The target was a helix-turn-helix transcriptional regulator from Hyphomicrobiales.

Target sequence: MVANSPEQHSESAPQRLDLDRLVADAQRASDFLKAISHKPRLIILCLLIEGEKTVVEIERRLRVPQPAVSQQLARLRLMKLVATRRVGKNIYYSLNRPEVRDIVVMLHRAFCKTVDQPDATDDPIGTS

Starting minibinder: PITYSDLTEEDLALLGVLTDGDEDVLDFYERVIGGSREELRRRLISALERLRENPRQFRREIAALERAIRELQ

Modelled complex:
Amino acid sequence: MVANSPEQHSESAPQRLDLDRLVADAQRASDFLKAISHKPRLIILCLLIEGEKTVVEIERRLRVPQPAVSQQLARLRLMKLVATRRVGKNIYYSLNRPEVRDIVVMLHRAFCKTVDQPDATDDPIGTS
Amino acid sequence: PITYSDLTEEDLALLGVLTDGDEDVLDFYERVIGGSREELRRRLISALERLRENPRQFRREIAALERAIRELQ
Repeated sequence: MVANSPEQHSESAPQRLDLDRLVADAQRASDFLKAISHKPRLIILCLLIEGEKTVVEIERRLRVPQPAVSQQLARLRLMKLVATRRVGKNIYYSLNRPEVRDIVVMLHRAFCKTVDQPDATDDPIGTS
Repeated sequence: PITYSDLTEEDLALLGVLTDGDEDVLDFYERVIGGSREELRRRLISALERLRENPRQFRREIAALERAIRELQ
């Protein structure tokens, strides 16, 4: 007489991944990460958290040559990470999607707070 | 003389890819802009001809274009 051993359960019905969807989603995420993984592009995206800006305003804030700013903004625009709004002769750049903002904010929180802040010597405020 | 404001958005982006060196320019062109290797090569040659009108301002870009055109043969 053979006693039944406790049955080796198969795991409860394993969830089947849709590999085609997973691969497509991973590719989109990878492309997004590549787009933001360049230091000048990431800094530009950080500036745009503050609000829309022209090339000149971004140039002024970064104090880098205009060619680098224009080239990076063109890449970001074609990758649909920033949007443009034309007002007269000016083109204003802004973050295109909320997930771009969320990622940039998260990176800023994760990495910029681990370094001692520079002394606030730019503070002439006796203002009140 | 030619300046950055004379370049199309697509040409500015291609120059950025070439000077950043963070991804393959043919892969970017095919994926983001759409086109073939031959079309990209012709486009880069046209850009090189234009930028050579102001080589002092575009020295880095000219060098990058020359390298990319050779690699796309």

All structures and outcomes described here were computed, and none was measured in the laboratory.

The first round made the binder edit Tyr4Gln, which the calculation favored. In this loop position, tyrosine and glutamine both rested against target Pro67, so the contacts did not explain the gain. The variant became the template, the best design so far and the basis for further edits.

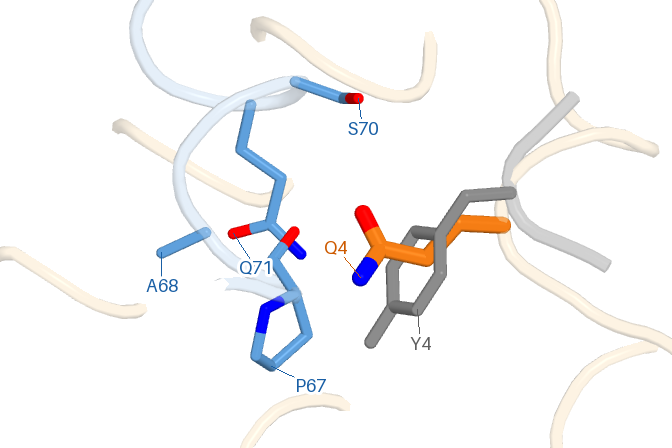
Tyr4Gln near target Pro67, Ser70 and Gln71, with the old side chain gray, the new one orange and target residues blue. Only one of the repeated predictions is pictured each time, with dashes for its possible hydrogen bonds; a bond that most other predictions lack is treated as absent in the text.

Round two combined Glu9Gln, Gly16Lys and Asp22Lys. By the model, binding became far less likely, and no reliable pose emerged. Binder Glu9 had formed a salt bridge with target Arg77, and binder Asp22 with target Arg41 and Arg75. Removing two acids and adding two lysines near these arginines probably replaced attraction with repulsion.

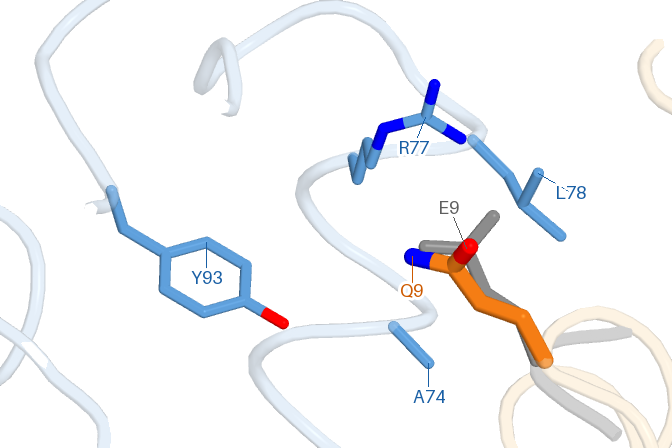
Glu9Gln, overlaid on the earlier pose, beside target Ala74, Arg77 and Leu78.

Leu12Ala and Ala64Gly came next, and the pair was favored and entered the template. In the binder's first helix, Ala12 kept leucine's contact with target Gln71, while position 64, in the fourth helix, had no lasting target contact before or after. Less bulk may have helped the first helix settle, but neither edit was tested alone.

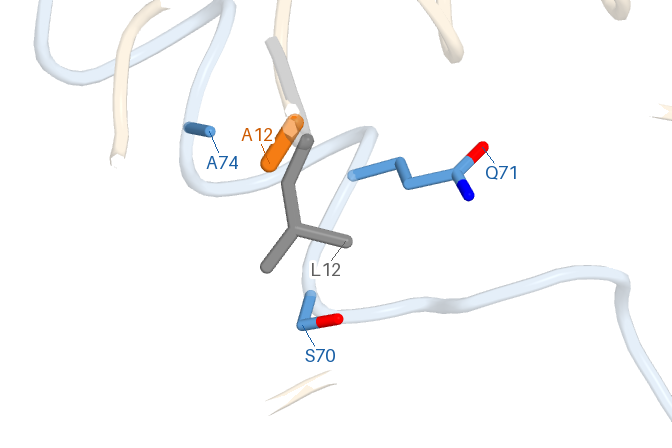
Leu12Ala beside target Ser70, Gln71 and Ala74.

Round four tried Gln4Phe, Arg60His and Glu61Leu, which the calculation strongly disfavored. In the current template, binder Gln4 hydrogen-bonded to target Ser70 and Gln71, and binder Glu61 to that same Gln71; binder Arg60 had no steady partner. The variant could not be placed with confidence, perhaps because phenylalanine and leucine side chains cannot supply those bonds.

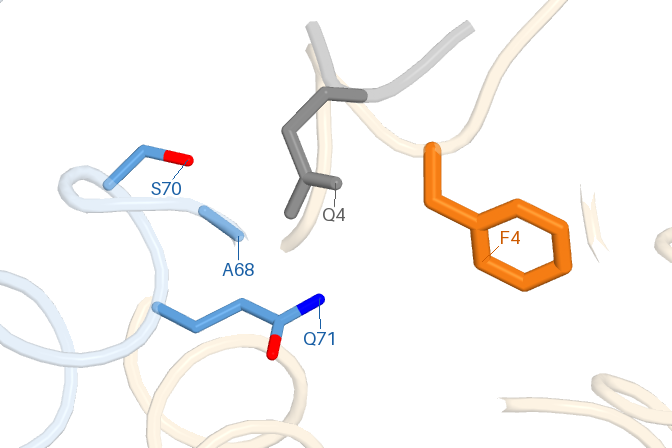
Gln4Phe, overlaid on the earlier pose, near target Ala68, Ser70 and Gln71.

In round five, Gly16Ser alone made predicted binding much less likely. Binder Gly16, in the first helix, had only grazed target Gln71 and Arg75. The serine variant had no dependable pose, so its contacts could not explain the loss, and the template kept glycine.

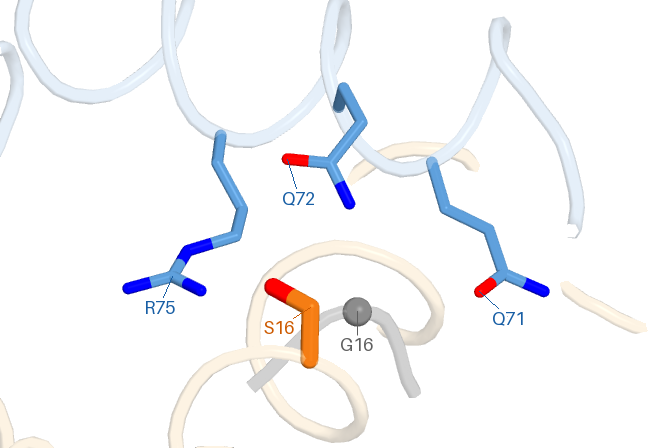
Gly16Ser, overlaid on the earlier pose, beside target Gln71, Gln72 and Arg75.

Gln4Glu, Ala12Arg and Arg67Lys made up round six and were heavily disfavored. Binder positions 4 and 12 lost their hold on target Gln71, and position 67 still had no steady contact. The binder shifted: its Glu9 stopped packing against target Ala74 and Leu78, while its Leu14 met that leucine and its Asp24 met target Lys34. A long, positive side chain at position 12 may have contributed.

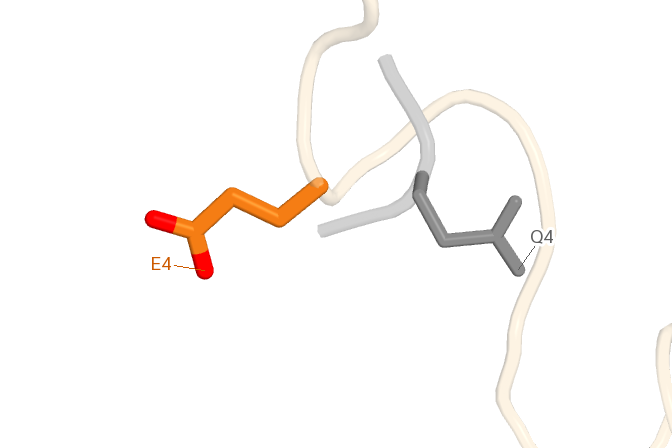
Gln4Glu, with the old binder overlaid on the new pose and no target residue near enough to draw.

Round seven introduced Glu23Pro, and the model judged binding far less likely. Binder Glu23, in the loop after the first helix, had formed a salt bridge with target Arg75. Proline removes that charge and restricts the backbone, and either effect could explain why no convincing pose remained.

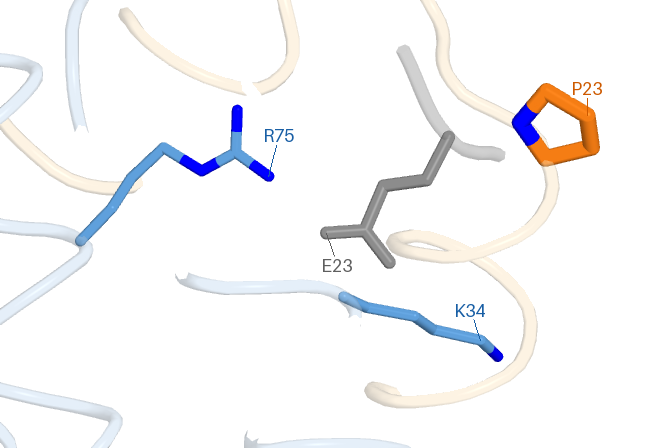
Glu23Pro, overlaid on the earlier pose, near target Lys34 and Arg75.

Glu23Gln followed in round eight and was strongly disfavored too. The salt bridge to target Arg75 vanished and the binder moved, breaking its Gln4 hydrogen bond to target Gln71. Glutamine is nearly glutamate's shape but neutral, so the two edits at this position together suggested that the negative charge mattered.

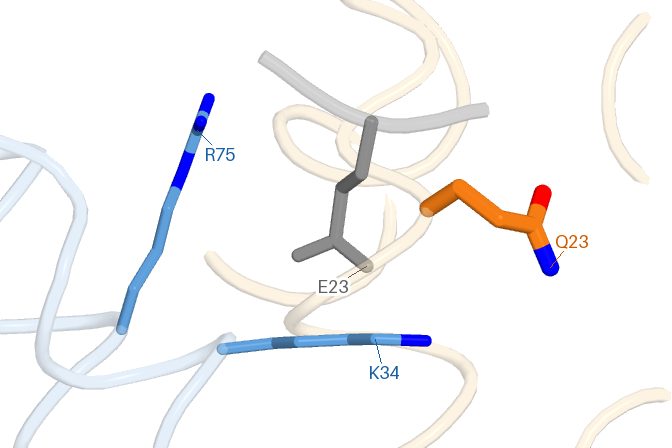
Glu23Gln near target Lys34 and Arg75.

Round nine brought together Leu15Met, Gly16Ser and Gln57Met. The calculation favored the set, and all three joined the template. Binder Met15 lay against target Gln71, as leucine had, while loop position 57 made no stable target contact either way. Binder Ser16 now packed against target Gln71 and Arg75 and hydrogen-bonded to the arginine. Since Gly16Ser alone had fared so poorly, its effect apparently depended on its companions, perhaps on the flexible methionine next door.

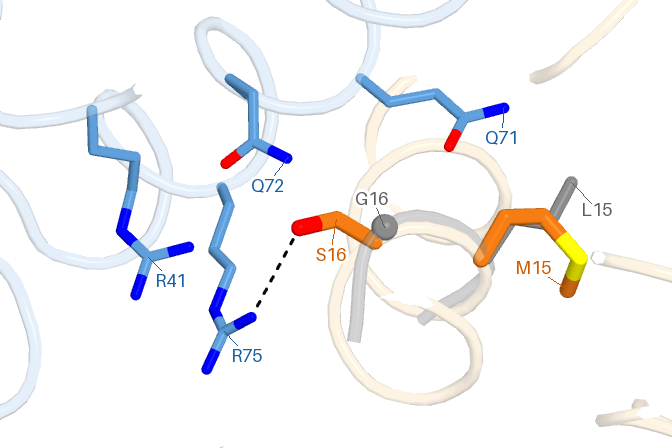
Gly16Ser and Leu15Met with target Arg41, Gln71, Gln72 and Arg75.

With Glu9Trp, Val17Ile and Asp22Glu in round ten, predicted binding became far less likely. Binder Glu9 had paired with target Arg77, while binder Val17 and Asp22 both met target Arg75. All three side chains grew and one lost its charge, so crowding or a missing salt bridge could explain the lack of a settled pose.

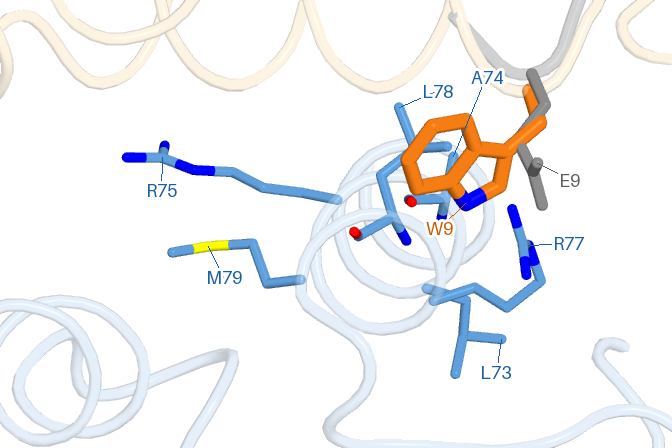
Glu9Trp, overlaid on the earlier pose, beside target Ala74, Arg77 and Leu78.

Round eleven paired Glu10Arg with Glu61Phe and was sharply disfavored, leaving the binder's placement uncertain. Binder Glu10 had only brushed target Leu78, but reversing its charge near an arginine-rich surface may have been costly. Phenylalanine, meanwhile, could not reproduce the hydrogen bond from binder Glu61 to target Gln71.

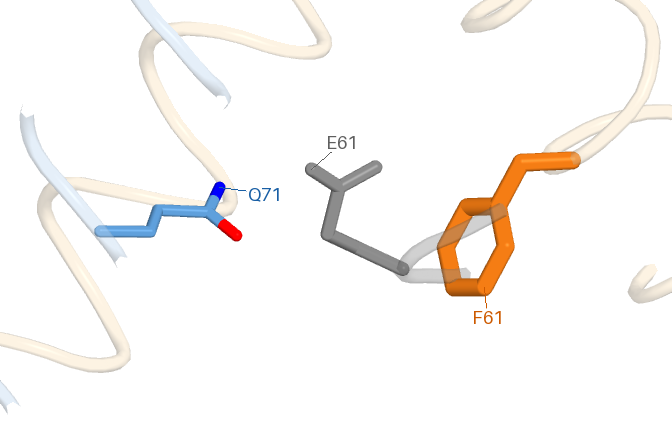
Glu61Phe, overlaid on the earlier pose, near target Gln71.

The twelfth round's edits, Glu9Asp and Ala13Arg, left the design much less likely to bind by the model. Binder Ala13 had nestled among target Ala74, Arg75 and Leu78, probably a poor site for a large, positive side chain. Aspartate kept the charge at position 9 but may have fallen short of target Arg77. There was no trustworthy pose to check either idea against.

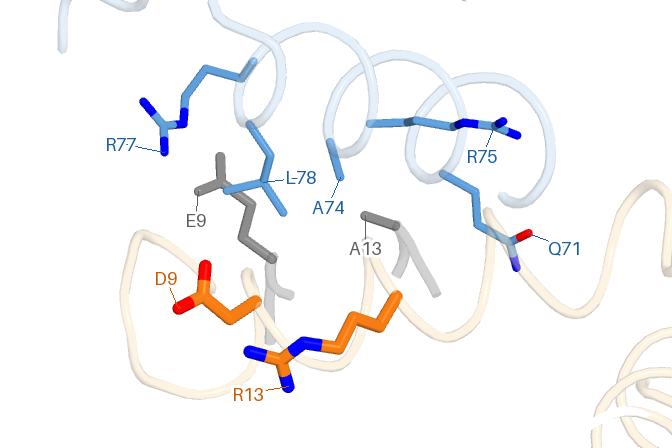
Ala13Arg and Glu9Asp, overlaid on the earlier pose, with target Ala74, Arg75, Arg77 and Leu78.

Gln4Val, Glu9Met and Asp22Glu were tried in round thirteen, and the calculation disfavored them by a wide margin, finding no firm placement. Valine could not replace the binder's Gln4 hydrogen bond to target Gln71, nor methionine its Glu9 salt bridge to target Arg77. The longer acid at position 22 may also have fitted less well.

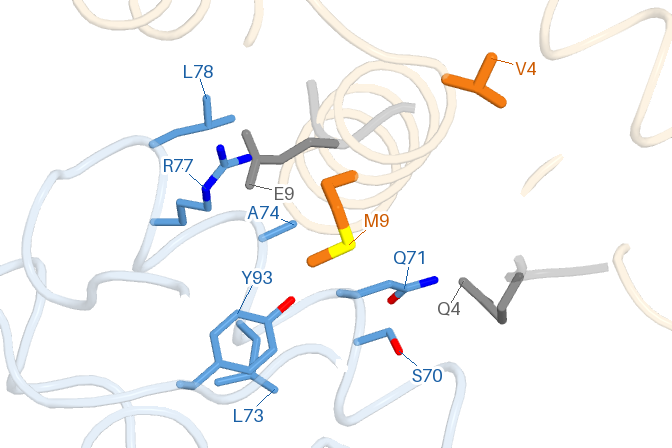
Glu9Met and Gln4Val with target Ser70, Gln71, Ala74, Arg77 and Leu78.

Round fourteen made Leu7Glu, Glu10Gly and Asp20Glu. Modelled binding became far less likely, with no clear pose. Binder Leu7 and Glu10 had made only glancing contacts, whereas binder Asp20 had hydrogen-bonded to target His38 and Gln72 and formed salt bridges with target Arg41 and Arg75. One extra methylene could have upset that network, though glycine might also have weakened the first helix.

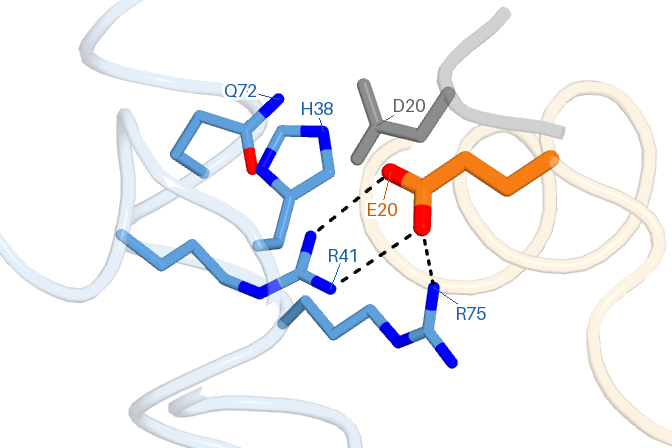
Asp20Glu among target His38, Arg41, Gln72 and Arg75.

Phe28Val, the single edit of round fifteen, was strongly disfavored. From the binder's second helix, Phe28 had leaned on target Arg75 and Met79. An aromatic ring offers both side chains a broad surface, and valine was probably too short to do so. The model found no secure pose.

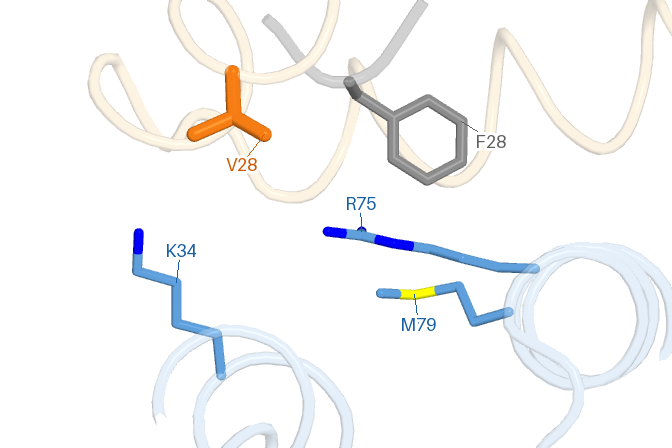
Phe28Val, overlaid on the earlier pose, near target Lys34, Arg75 and Met79.

Round sixteen combined Ala13Leu and Ser16Ala, which made binding far less likely by the model and left the pose unresolved. Leucine may have overfilled the space beside target Ala74, Arg75 and Leu78, while alanine lacked the hydroxyl that binder Ser16 could offer target Arg75. The two effects were not separated.

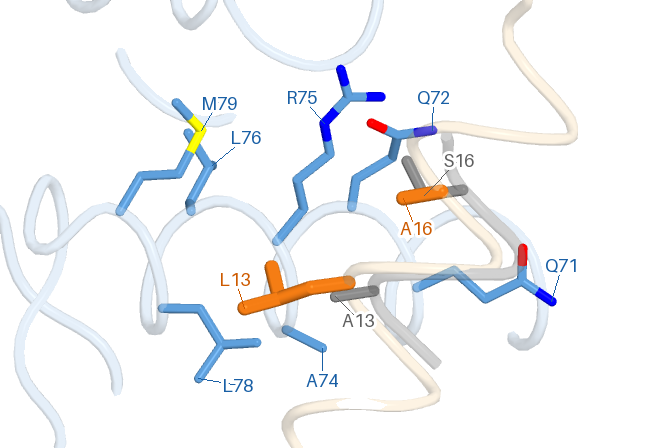
Ser16Ala and Ala13Leu, overlaid on the earlier pose, with target Gln71, Ala74, Arg75 and Leu78.

The best design overall was the template from round nine, which the calculation greatly favored over the start, with a confidently predicted interface. It carried Tyr4Gln, Leu12Ala, Leu15Met, Gly16Ser, Gln57Met and Ala64Gly.

Final sequence: PITQSDLTEEDAALMSVLTDGDEDVLDFYERVIGGSREELRRRLISALERLRENPRMFRREIAGLERAIRELQ

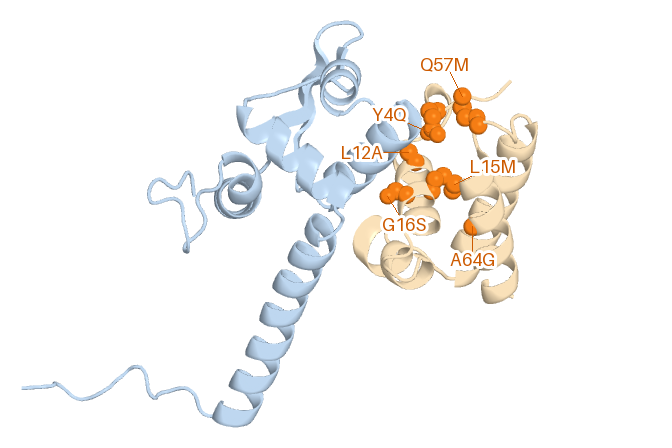
The final complex, with the target pale blue, the binder pale orange and side chains that differ from the start as orange spheres.

The predictions favored a binder that met this target's arginines with acids: binder Glu9 for target Arg77, binder Asp20 and Asp22 for target Arg41 and Arg75, and binder Glu23 for Arg75 again. Against target Ala74, Leu78 and Met79, the favored binder set a nonpolar patch of small Ala13, aromatic Phe28, Val32 and Ile33. It surrounded target Gln71 with hydrogen bonds from its Gln4 and Glu61 and packing from its Ala12 and Met15. Its Ser16 and Val17 lay against target Arg75, and its Arg31 paired with target Asp31.

The clearest things to avoid, each seen in single edits, were removing the binder's charge at position 23, shrinking its Phe28 and introducing Ser16 without its companion edits. On the less direct evidence of combined edits, the predictions also favored keeping position 13 small, preserving the length of the interface acids, leaving positions 4 and 61 polar, and adding no positive charge near the target's arginines.